# Mutating a minibinder against a baseplate assembly protein

The target is a baseplate assembly protein from Pasteurellaceae, possibly a single domain of it.

Target sequence: MSELVDLSKLPAPDVLETLDYEKLLAARKEKFISLYPVDEQAFWRARLQLESEPIVKLLEENCYLQMLERQRINSAAKATMLAYATGTDLDVIAANYNVQRLIIQQANPIANPPVPEIKESDDDLRTRTQLAFEALSSAGPRKAYTFYALSAHGGIADVSVVSPKPACVTVTVQAHDNNGTPTPEMIEAVKNALNDESVRPIADRVTVQAVEVFEYQVNAKLHLFRGPQTEPILKAAKENLQRYTQRTKRIGKDITRSGIYAALHVEGVQNVEIISPATDLILNDSQSAYCTQSTINTVISDEYS

Starting binder sequence: GEEEEIEEFMELFEELQRLREQADALIEKAEAGEKLSDEDRAELASLLEESDEILEKMIEAMARWFARRFRRER

Structure prediction before any mutation:
């Protein structure tokens, strides 16, 4: 009772014992019969052989209630294991959902310079595995479309699925490489994956399209407190900005001046002056932003920290 | 009597519903990708165990009700 389950030691898809409806129902029937005197048990056993018997219906419902609760808990435990797994452990969990880590770039050691293999990140694999899991657990056609589109080609970084009108689905694709514009090969791979009869309802009309890329530049001045070393402060600010621009290279992610202020306002910075972009970039579910250049200059303030 | 058995069954069913609602909150947290703490997992295990006890008590209440009805019809 007081001993907690160590989720790190449980096998991936079946955290709790798999429930067998017939075994649970048989146990309930025996329990019910056992509550009567021995000389009455034969009567009750014979009565419970009748599937139309109201007692049997009540026992069946009681059994279903237990199964539903156990299945919900087992699903929650599996979701928790997925949330924290990394590396090979994550590969094992994903494989149980028929999800395999994708290759973004094939190795070519003969090339000059040699081309290294690049595999899908843990975060991306986790996301695709979660989508596969949720598609099995709920009737979410958008999540199913999203999963199959992301799984169609390792070069795909993001997907947007919207339904502009009934029986119409628009799938927008963003690549890892370039400014996010997908190759024709990626678009074709998604089309093929989504035309599979096991994936697409016959009545749905599916359109697959490349993301519309809006390019922007960051131009800013950092007002630094007086001190001997500006270069470490500038480096930290640039690294934070790079993380921001990479994090917001996703379909439908706005580029906000407040987000850029937050990224550039590292320790040692007194004030941030953003010259570009002059206004926030608001992007819809078919558009993404790409930062082409970052120019960050420093100005020393008279103010001490 | 029979009325008391029915009331007991209905009270057990209502308690089962309350336990399910408490468990649902924790399950929804985990389904949303939030980490369940050790305390959350212990509470979920406790709620499951309490639910199993309620289901068993419902069977016992059913058996008492049908025992009374069977004897009355003899």
């Amino acid at each position: 009772m007081s001993e907690l389950v160590d989720l790190s030691k449980l096998p991936a898809p079946d955290v709790l014992e798999t429930l067998d409806y017939e075994k649970l129902l048989a146990a309930r029937k025996e329990k019910f019969i056992s509550l009567y005197p021995v000389d009455e048990q034969a009567f009750w056993r014979a009565r419970l052989q009748l599937e139309s018997e109201p007692i049997v219906k009540l026992l069946e419902e009681n059994c279903y209630l237990q199964m539903l609760e156990r299945q919900r808990i087992n699903s929650a435990a599996k979701a928790t294991m997925l949330a924290y797994a990394t590396g090979t452990d994550l590969d094992v969990i994903a494989a149980n959902y028929n999800v395999q880590r994708l290759i973004i770039q094939q190795a070519n050691p003969i090339a000059n310079p040699p081309v290294p293999e690049i595999k899908e990140s843990d975060d991306d694999l986790r996301t695709r595995t979660q989508l596969a899991f949720e598609a099995l657990s709920s009737a979410g056609p958008r999540k199913a479309y999203t999963f199959y589109a992301l799984s169609a080609h390792g070069g795909i970084a993001d997907v947007s699925v919207v339904s502009p009108k009934p029986a119409c689905v628009t799938v927008t694709v963003q690549a890892h490489d370039n400014n996010g514009t997908p190759t024709p090969e990626m678009i074709e791979a998604v089309k093929n994956a989504l035309n599979d009869e096991s994936v697409r309802p016959i009545a749905d009309r599916v359109t697959v399209q490349a993301v519309e890329v809006f390019e922007y530049q960051v131009n800013a001045k950092l007002h630094l407190f007086r001190g001997p070393q500006t270069e470490p402060i500038l480096k930290a600010a640039k690294e934070n900005l790079q993380r921001y621009t990479q994090r917001t290279k996703r379909i439908g992610k706005d580029i906000t001046r407040s987000g850029i202020y937050a990224a550039l306002h590292v320790e040692g910075v007194q004030n941030v002056e953003i010259i570009s972009p002059a206004t926030d970039l608001i992007l819809n579910d078919s558009q993404s932003a790409y930062c082409t250049q970052s120019t960050i200059n420093t100005v020393i303030s008279d103010e001490y920290s | 009597g029979e009325e008391e058995e029915i009331e007991e069954f209905m009270e057990l069913f209502e308690e089962l519903q309350r336990l399910r609602e408490q468990a649902d909150a924790l399950i929804e947290k985990a389904e949303a990708g939030e980490k369940l703490s050790d305390e959350d997992r212990a509470e979920l295990a406790s709620l499951l165990e309490e639910s199993d006890e309620i289901l068993e008590k419902m069977i016992e209440a059913m058996a008492r009700w049908f025992a009374r009805r069977f004897r009355r019809e003899r």

All structures and outcomes here are computational predictions, and none comes from an experiment.

Round 1. Q: What does R20K/L55N do to the starting binder, our first reference?

A: Predicted binding is weaker, and the reference stays. Binder R20, on the first helix, only grazes target L65, L68 and E69. Binder L55, on the second helix, rests against target N62, L65 and Q66 and makes a backbone hydrogen bond to N62. The mutant cannot be placed reliably, so its contacts are unknown. Asparagine gives up leucine's nonpolar surface, which may matter, but the two mutations cannot be judged separately.

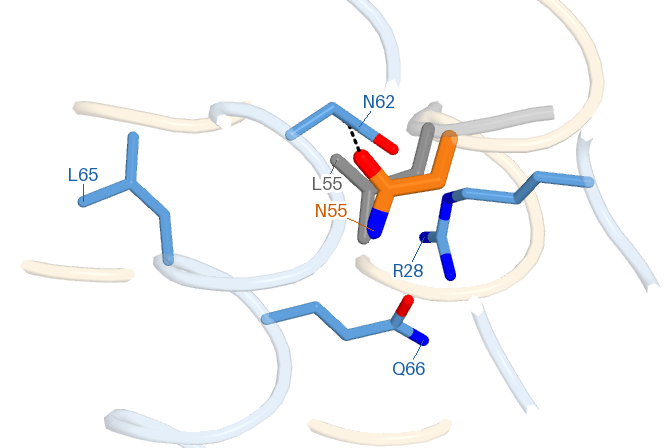
L55N near target R28, N62, L65 and Q66, with the old side chain in gray, the new one in orange and target residues in blue. These views use one predicted model apiece and draw its polar contacts as dashes; only those that persist from model to model count as bonds in the text.

Round 2. Q: How does D24T, on the first helix, fare?

A: It is predicted to be harmful and is dropped. Binder D24 forms a salt bridge with target R72, whereas the mutant has no dependable pose. Threonine is polar but uncharged, so losing that charge pair is the likely cost.

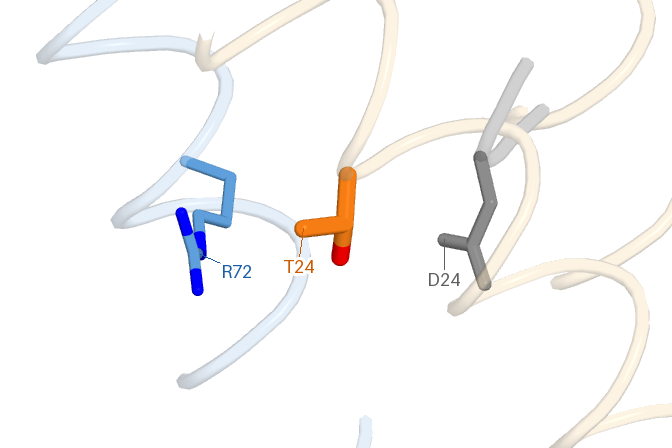
D24T beside target R72.

Round 3. Q: What comes of F13R/D52E/L55S?

A: The modelled interface improves, and this design becomes the reference. Binder S55 keeps the backbone hydrogen bond to target N62, gives up contact with L65 and adds hydrogen bonds to R28 and N62. A small hydroxyl plausibly suits these polar neighbours. Binder E52 keeps the salt bridge to target R70 and lies against Q66 instead of hydrogen bonding to it. Position 13 has no steady contact before or after.

The pose also shifts: binder S51 gains a hydrogen bond to target Q66, while binder E56 loses its salt bridge with target K31 and binder I59 leaves target N62. No single mutation can take the credit.

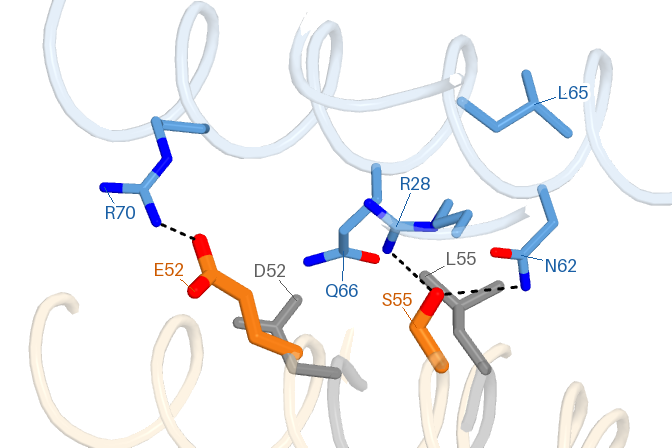
L55S and D52E among target R28, N62, L65, Q66 and R70.

Round 4. Q: Does A45L, on the second helix, make a difference?

A: It is predicted to be harmless but brings no clear gain, so it is not kept. Neither alanine nor leucine touches the target consistently here, so the extra nonpolar bulk apparently has nothing to bury itself against.

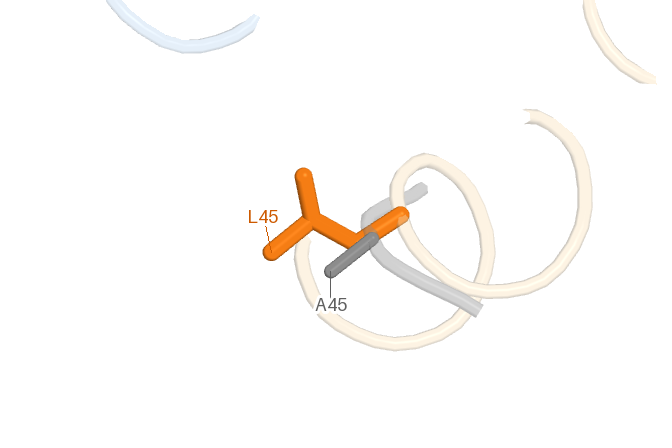
A45L, with no target residue near enough to be drawn.

Round 5. Q: What happens with L48F/M62E?

A: The modelled interface deteriorates sharply, and both mutations are discarded. In the reference, binder L48 leans on target R70 and I73, and binder M62 on target L58 and L59. No trustworthy pose emerges for the mutant. A charged glutamate would be poorly solvated against leucines, and a rigid phenylalanine ring might crowd the space at position 48. Either could be responsible.

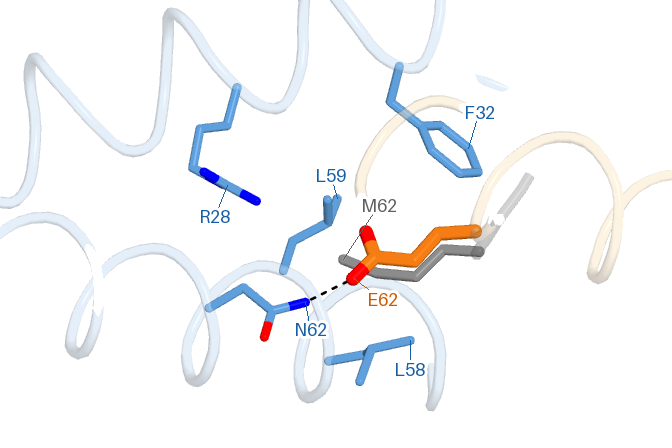
M62E with target R28, F32, L58, L59 and N62.

Round 6. Q: Where does L44E/E52D/S55R lead?

A: It gives a much poorer predicted binder and is set aside. The reference has binder L44 against target I73, binder E52 paired with target R70, and binder S55 hydrogen bonded to target R28 and N62. The mutant's placement is uncertain. Glutamate would put a charge beside an isoleucine, and arginine would bring bulk and positive charge toward target R28. E52D restores a residue that reaches target R70 in the starting design, so it seems the least likely culprit.

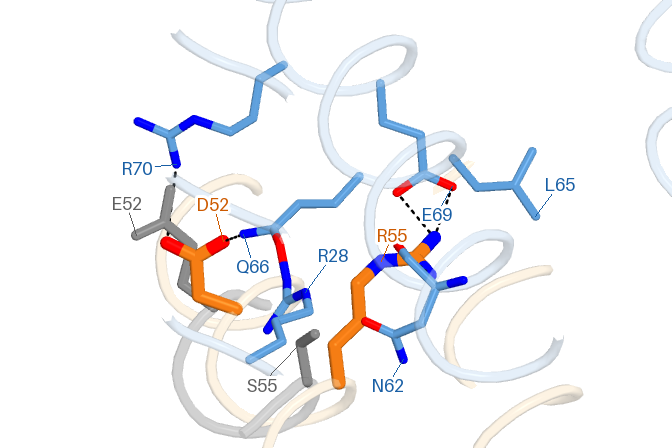
S55R and E52D near target R28, N62, L65, Q66, E69 and R70.

Round 7. Q: What is the effect of D24T/I59V/F70E?

A: Predicted binding is far weaker, and the reference holds. Binder D24 pairs with target R72, binder I59 nestles against target R28, F32 and L59, and binder F70 meets target F43 and W44. The mutant settles into no convincing pose. D24T is already unfavourable alone in round 2. Shortening I59 and placing a carboxylate against aromatic rings may add to the damage.

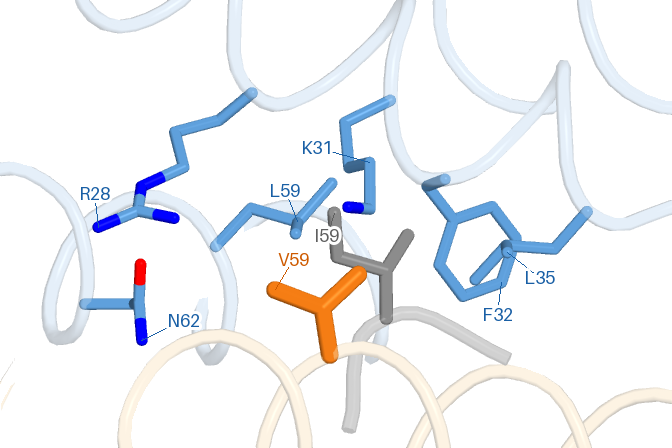
I59V surrounded by target R28, K31, F32, L35, L59 and N62.

Round 8. Q: How does the binder respond to E52Q/S55E?

A: The modelled interface deteriorates badly, and the pair is not adopted. With no reliable mutant structure, the reference contacts are the only guide. Glutamine at binder position 52 lacks the charge needed for the salt bridge with target R70. Glutamate at 55 could in principle attract target R28, but it may be too long for the spot where serine bonds to R28 and N62.

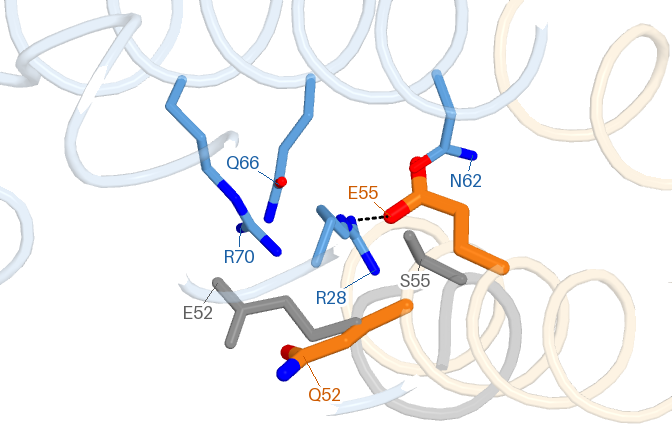
S55E and E52Q with target R28, N62, Q66 and R70.

Round 9. Q: What about R20A/S55G/F66L?

A: The combination is predicted to be very harmful and is left behind. In the reference, binder R20 lies along target E69 and has a backbone hydrogen bond with target R72. Binder S55 bonds to target R28 and N62, and binder F66 sits against target W44, I55 and L58. The mutant's pose is unresolved. All three side chains shrink, removing a charge, a hydroxyl and an aromatic ring, and any of these losses could matter.

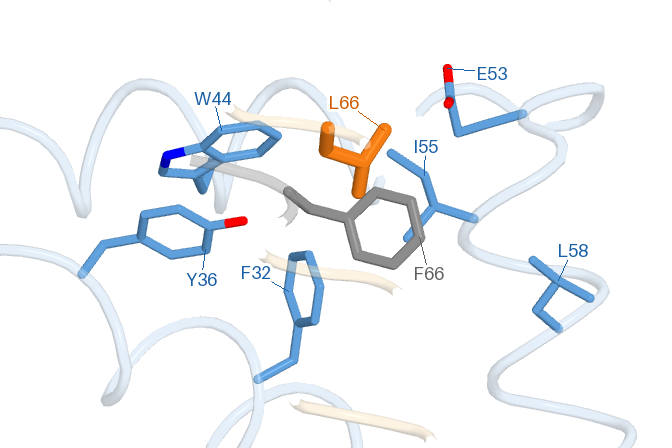
F66L near target F32, Y36, W44, E53, I55 and L58.

Round 10. Q: What does A67G do, near the end of the second helix?

A: It yields a better predicted binder, which becomes the reference. Binder A67 presses on target Y36, while G67 only brushes Y36 and W44. Elsewhere, binder I27 gains contact with target I73 and binder W65 with target L58, although binder D24 comes close to the like charge of target E69. Glycine usually destabilizes a helix, but removing the methyl group may let this one settle more comfortably beside the target's aromatic rings.

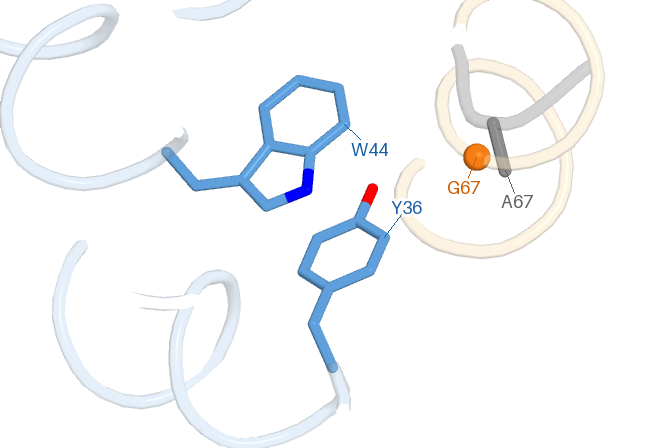
A67G next to target Y36 and W44.

Round 11. Q: How does D24T/I59V compare with this reference?

A: Predicted binding is much weaker, so neither mutation stays. Binder T24 still hydrogen bonds to target R72 and avoids the like-charge approach to E69, but the salt bridge is gone. Binder V59 keeps touching target F32 and L59 but loses the contacts that isoleucine makes with R28 and K31. Both mutations thin out existing interactions, and relief from repulsion apparently does not compensate.

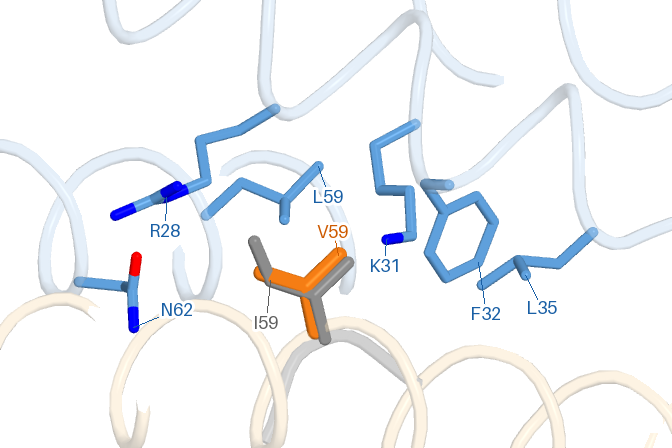
I59V with target R28, K31, F32, L35, L59 and N62.

Round 12. Q: What follows from S51D?

A: The modelled interface deteriorates, and serine is retained. Binder S51 hydrogen bonds to target Q66, whereas D51 loses that bond and sits near the negative charge of target E69. Binder R20 also loses its contacts with target Q66 and E69. Binder L48 now touches E69 and binder D24 moves clear of it, but the lost bonds and new repulsion probably outweigh these changes.

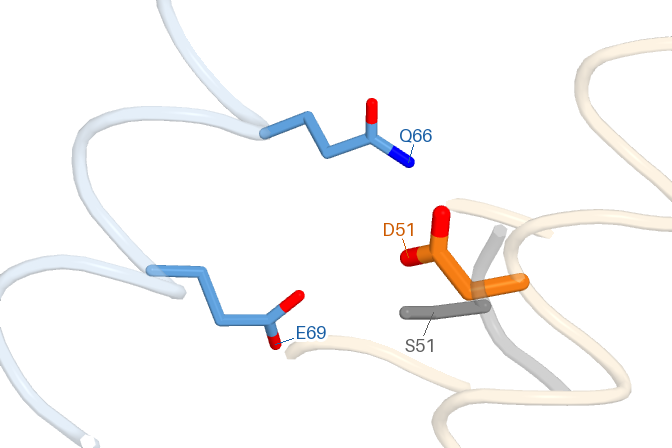
S51D near target Q66 and E69.

Round 13. Q: What does I59V do by itself?

A: It makes a poorer predicted binder and is not carried forward. Binder V59 again reaches target F32 and L59 but not R28 or K31. Isoleucine's extra carbon seems to fill the space beside the nonpolar stems of those basic residues. The decline is smaller than in round 11, suggesting that D24T adds its own penalty there.

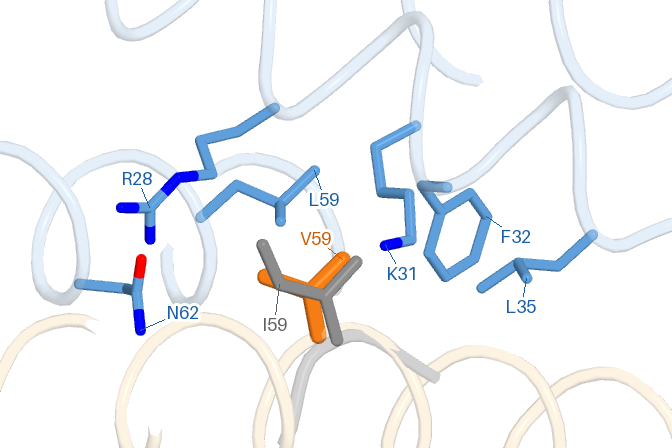
I59V amid target R28, K31, F32, L35, L59 and N62.

Round 14. Q: How does F66V turn out?

A: It is predicted to be highly harmful, and phenylalanine stays. Binder V66 still touches target W44 and I55 and picks up F32, but loses L58. Farther away, binder R20 loses target L65 and Q66, binder S55 gains a hydrogen bond to Q66, and binder D24 moves away from target E69. Valine is nonpolar too, so the likely problem is that it cannot fill this site as a broad aromatic ring does.

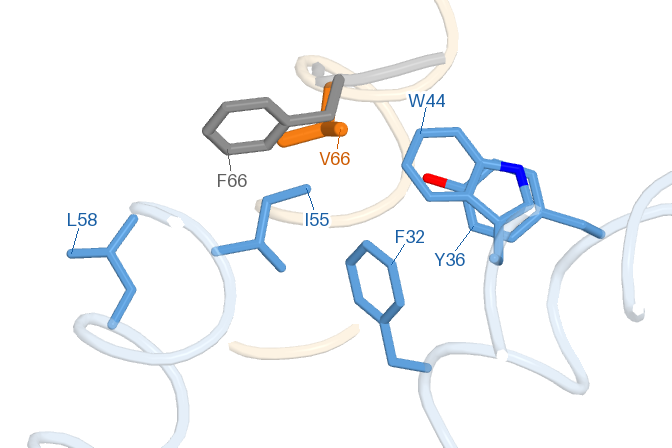
F66V with target F32, Y36, W44, I55 and L58.

Round 15. Q: What results from E34R/D38S?

A: Predicted binding is stronger, and this design becomes the reference. In the binder's loop, E34 only skims target Y84, and R34 skims T80 and Y84. Position 38, on the second helix, has no steady contact either way. The clearer changes lie elsewhere: binder R20 trades target L65 and Q66 for a salt bridge with E69 and a backbone hydrogen bond with R72, though it also nears R72's positive charge. Binder D24 no longer crowds target E69. The mutated residues' own contacts do not explain the gain, so the effect may be indirect.

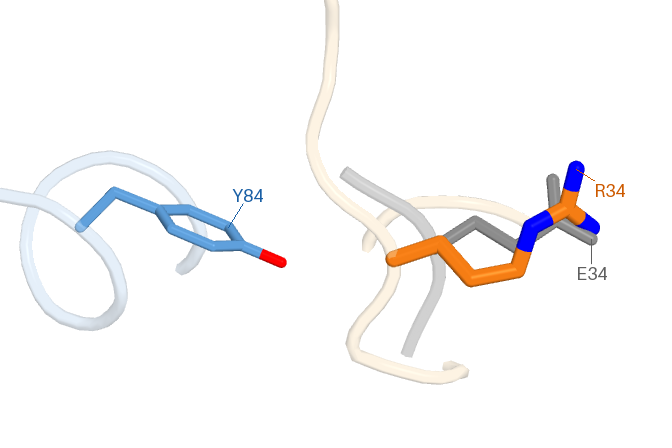
E34R near target Y84.

The round 15 design is the best overall and a far better predicted binder than the start, with a confidently modelled interface. It carries F13R/E34R/D38S/D52E/L55S/A67G.

Final binder sequence: GEEEEIEEFMELREELQRLREQADALIEKAEAGRKLSSEDRAELASLLEESEEISEKMIEAMARWFGRRFRRER

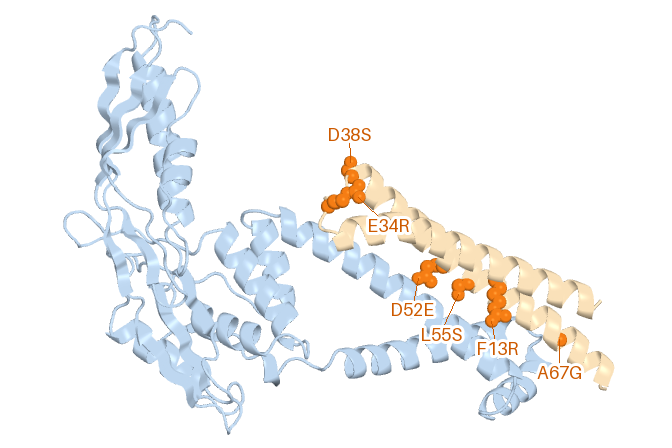
The whole final complex, with the target in pale blue, the binder in pale orange and side chains that differ from the start as orange spheres.

Q: What does this target want from a binder?

A: The predictions favor full-sized nonpolar side chains along the binder's second helix. The clearest cases are isoleucine at 59, against target R28, K31, F32 and L59, and phenylalanine at 66, against target W44, I55 and L58. Binder L44 and L48 cover target I73, binder M62 meets target F32, L58 and L59, and binder F70 meets target F43 and W44, though these positions are only mutated in combinations. At 67, glycine is preferred to alanine, and in the final model it makes a backbone hydrogen bond with target Y36.

Among polar positions, the predictions favor aspartate at binder 24 for target R72 and serine at 51 for target Q66. With less direct evidence, they favor an acid at 52 for target R70 and serine at 55 for target R28 and N62. The final model also pairs binder R13 with target E61, binder R20 with target E69, binder E56 and E60 with target K31, and binder R71 with target E40.

They argue against shrinking 59 or 66 to valine, replacing D24 with threonine, and putting an acid at 51 beside target E69. Charges at binder 44, 55, 62 or 70 appear only in much poorer predicted binders, always alongside other mutations, so they are probably best avoided too.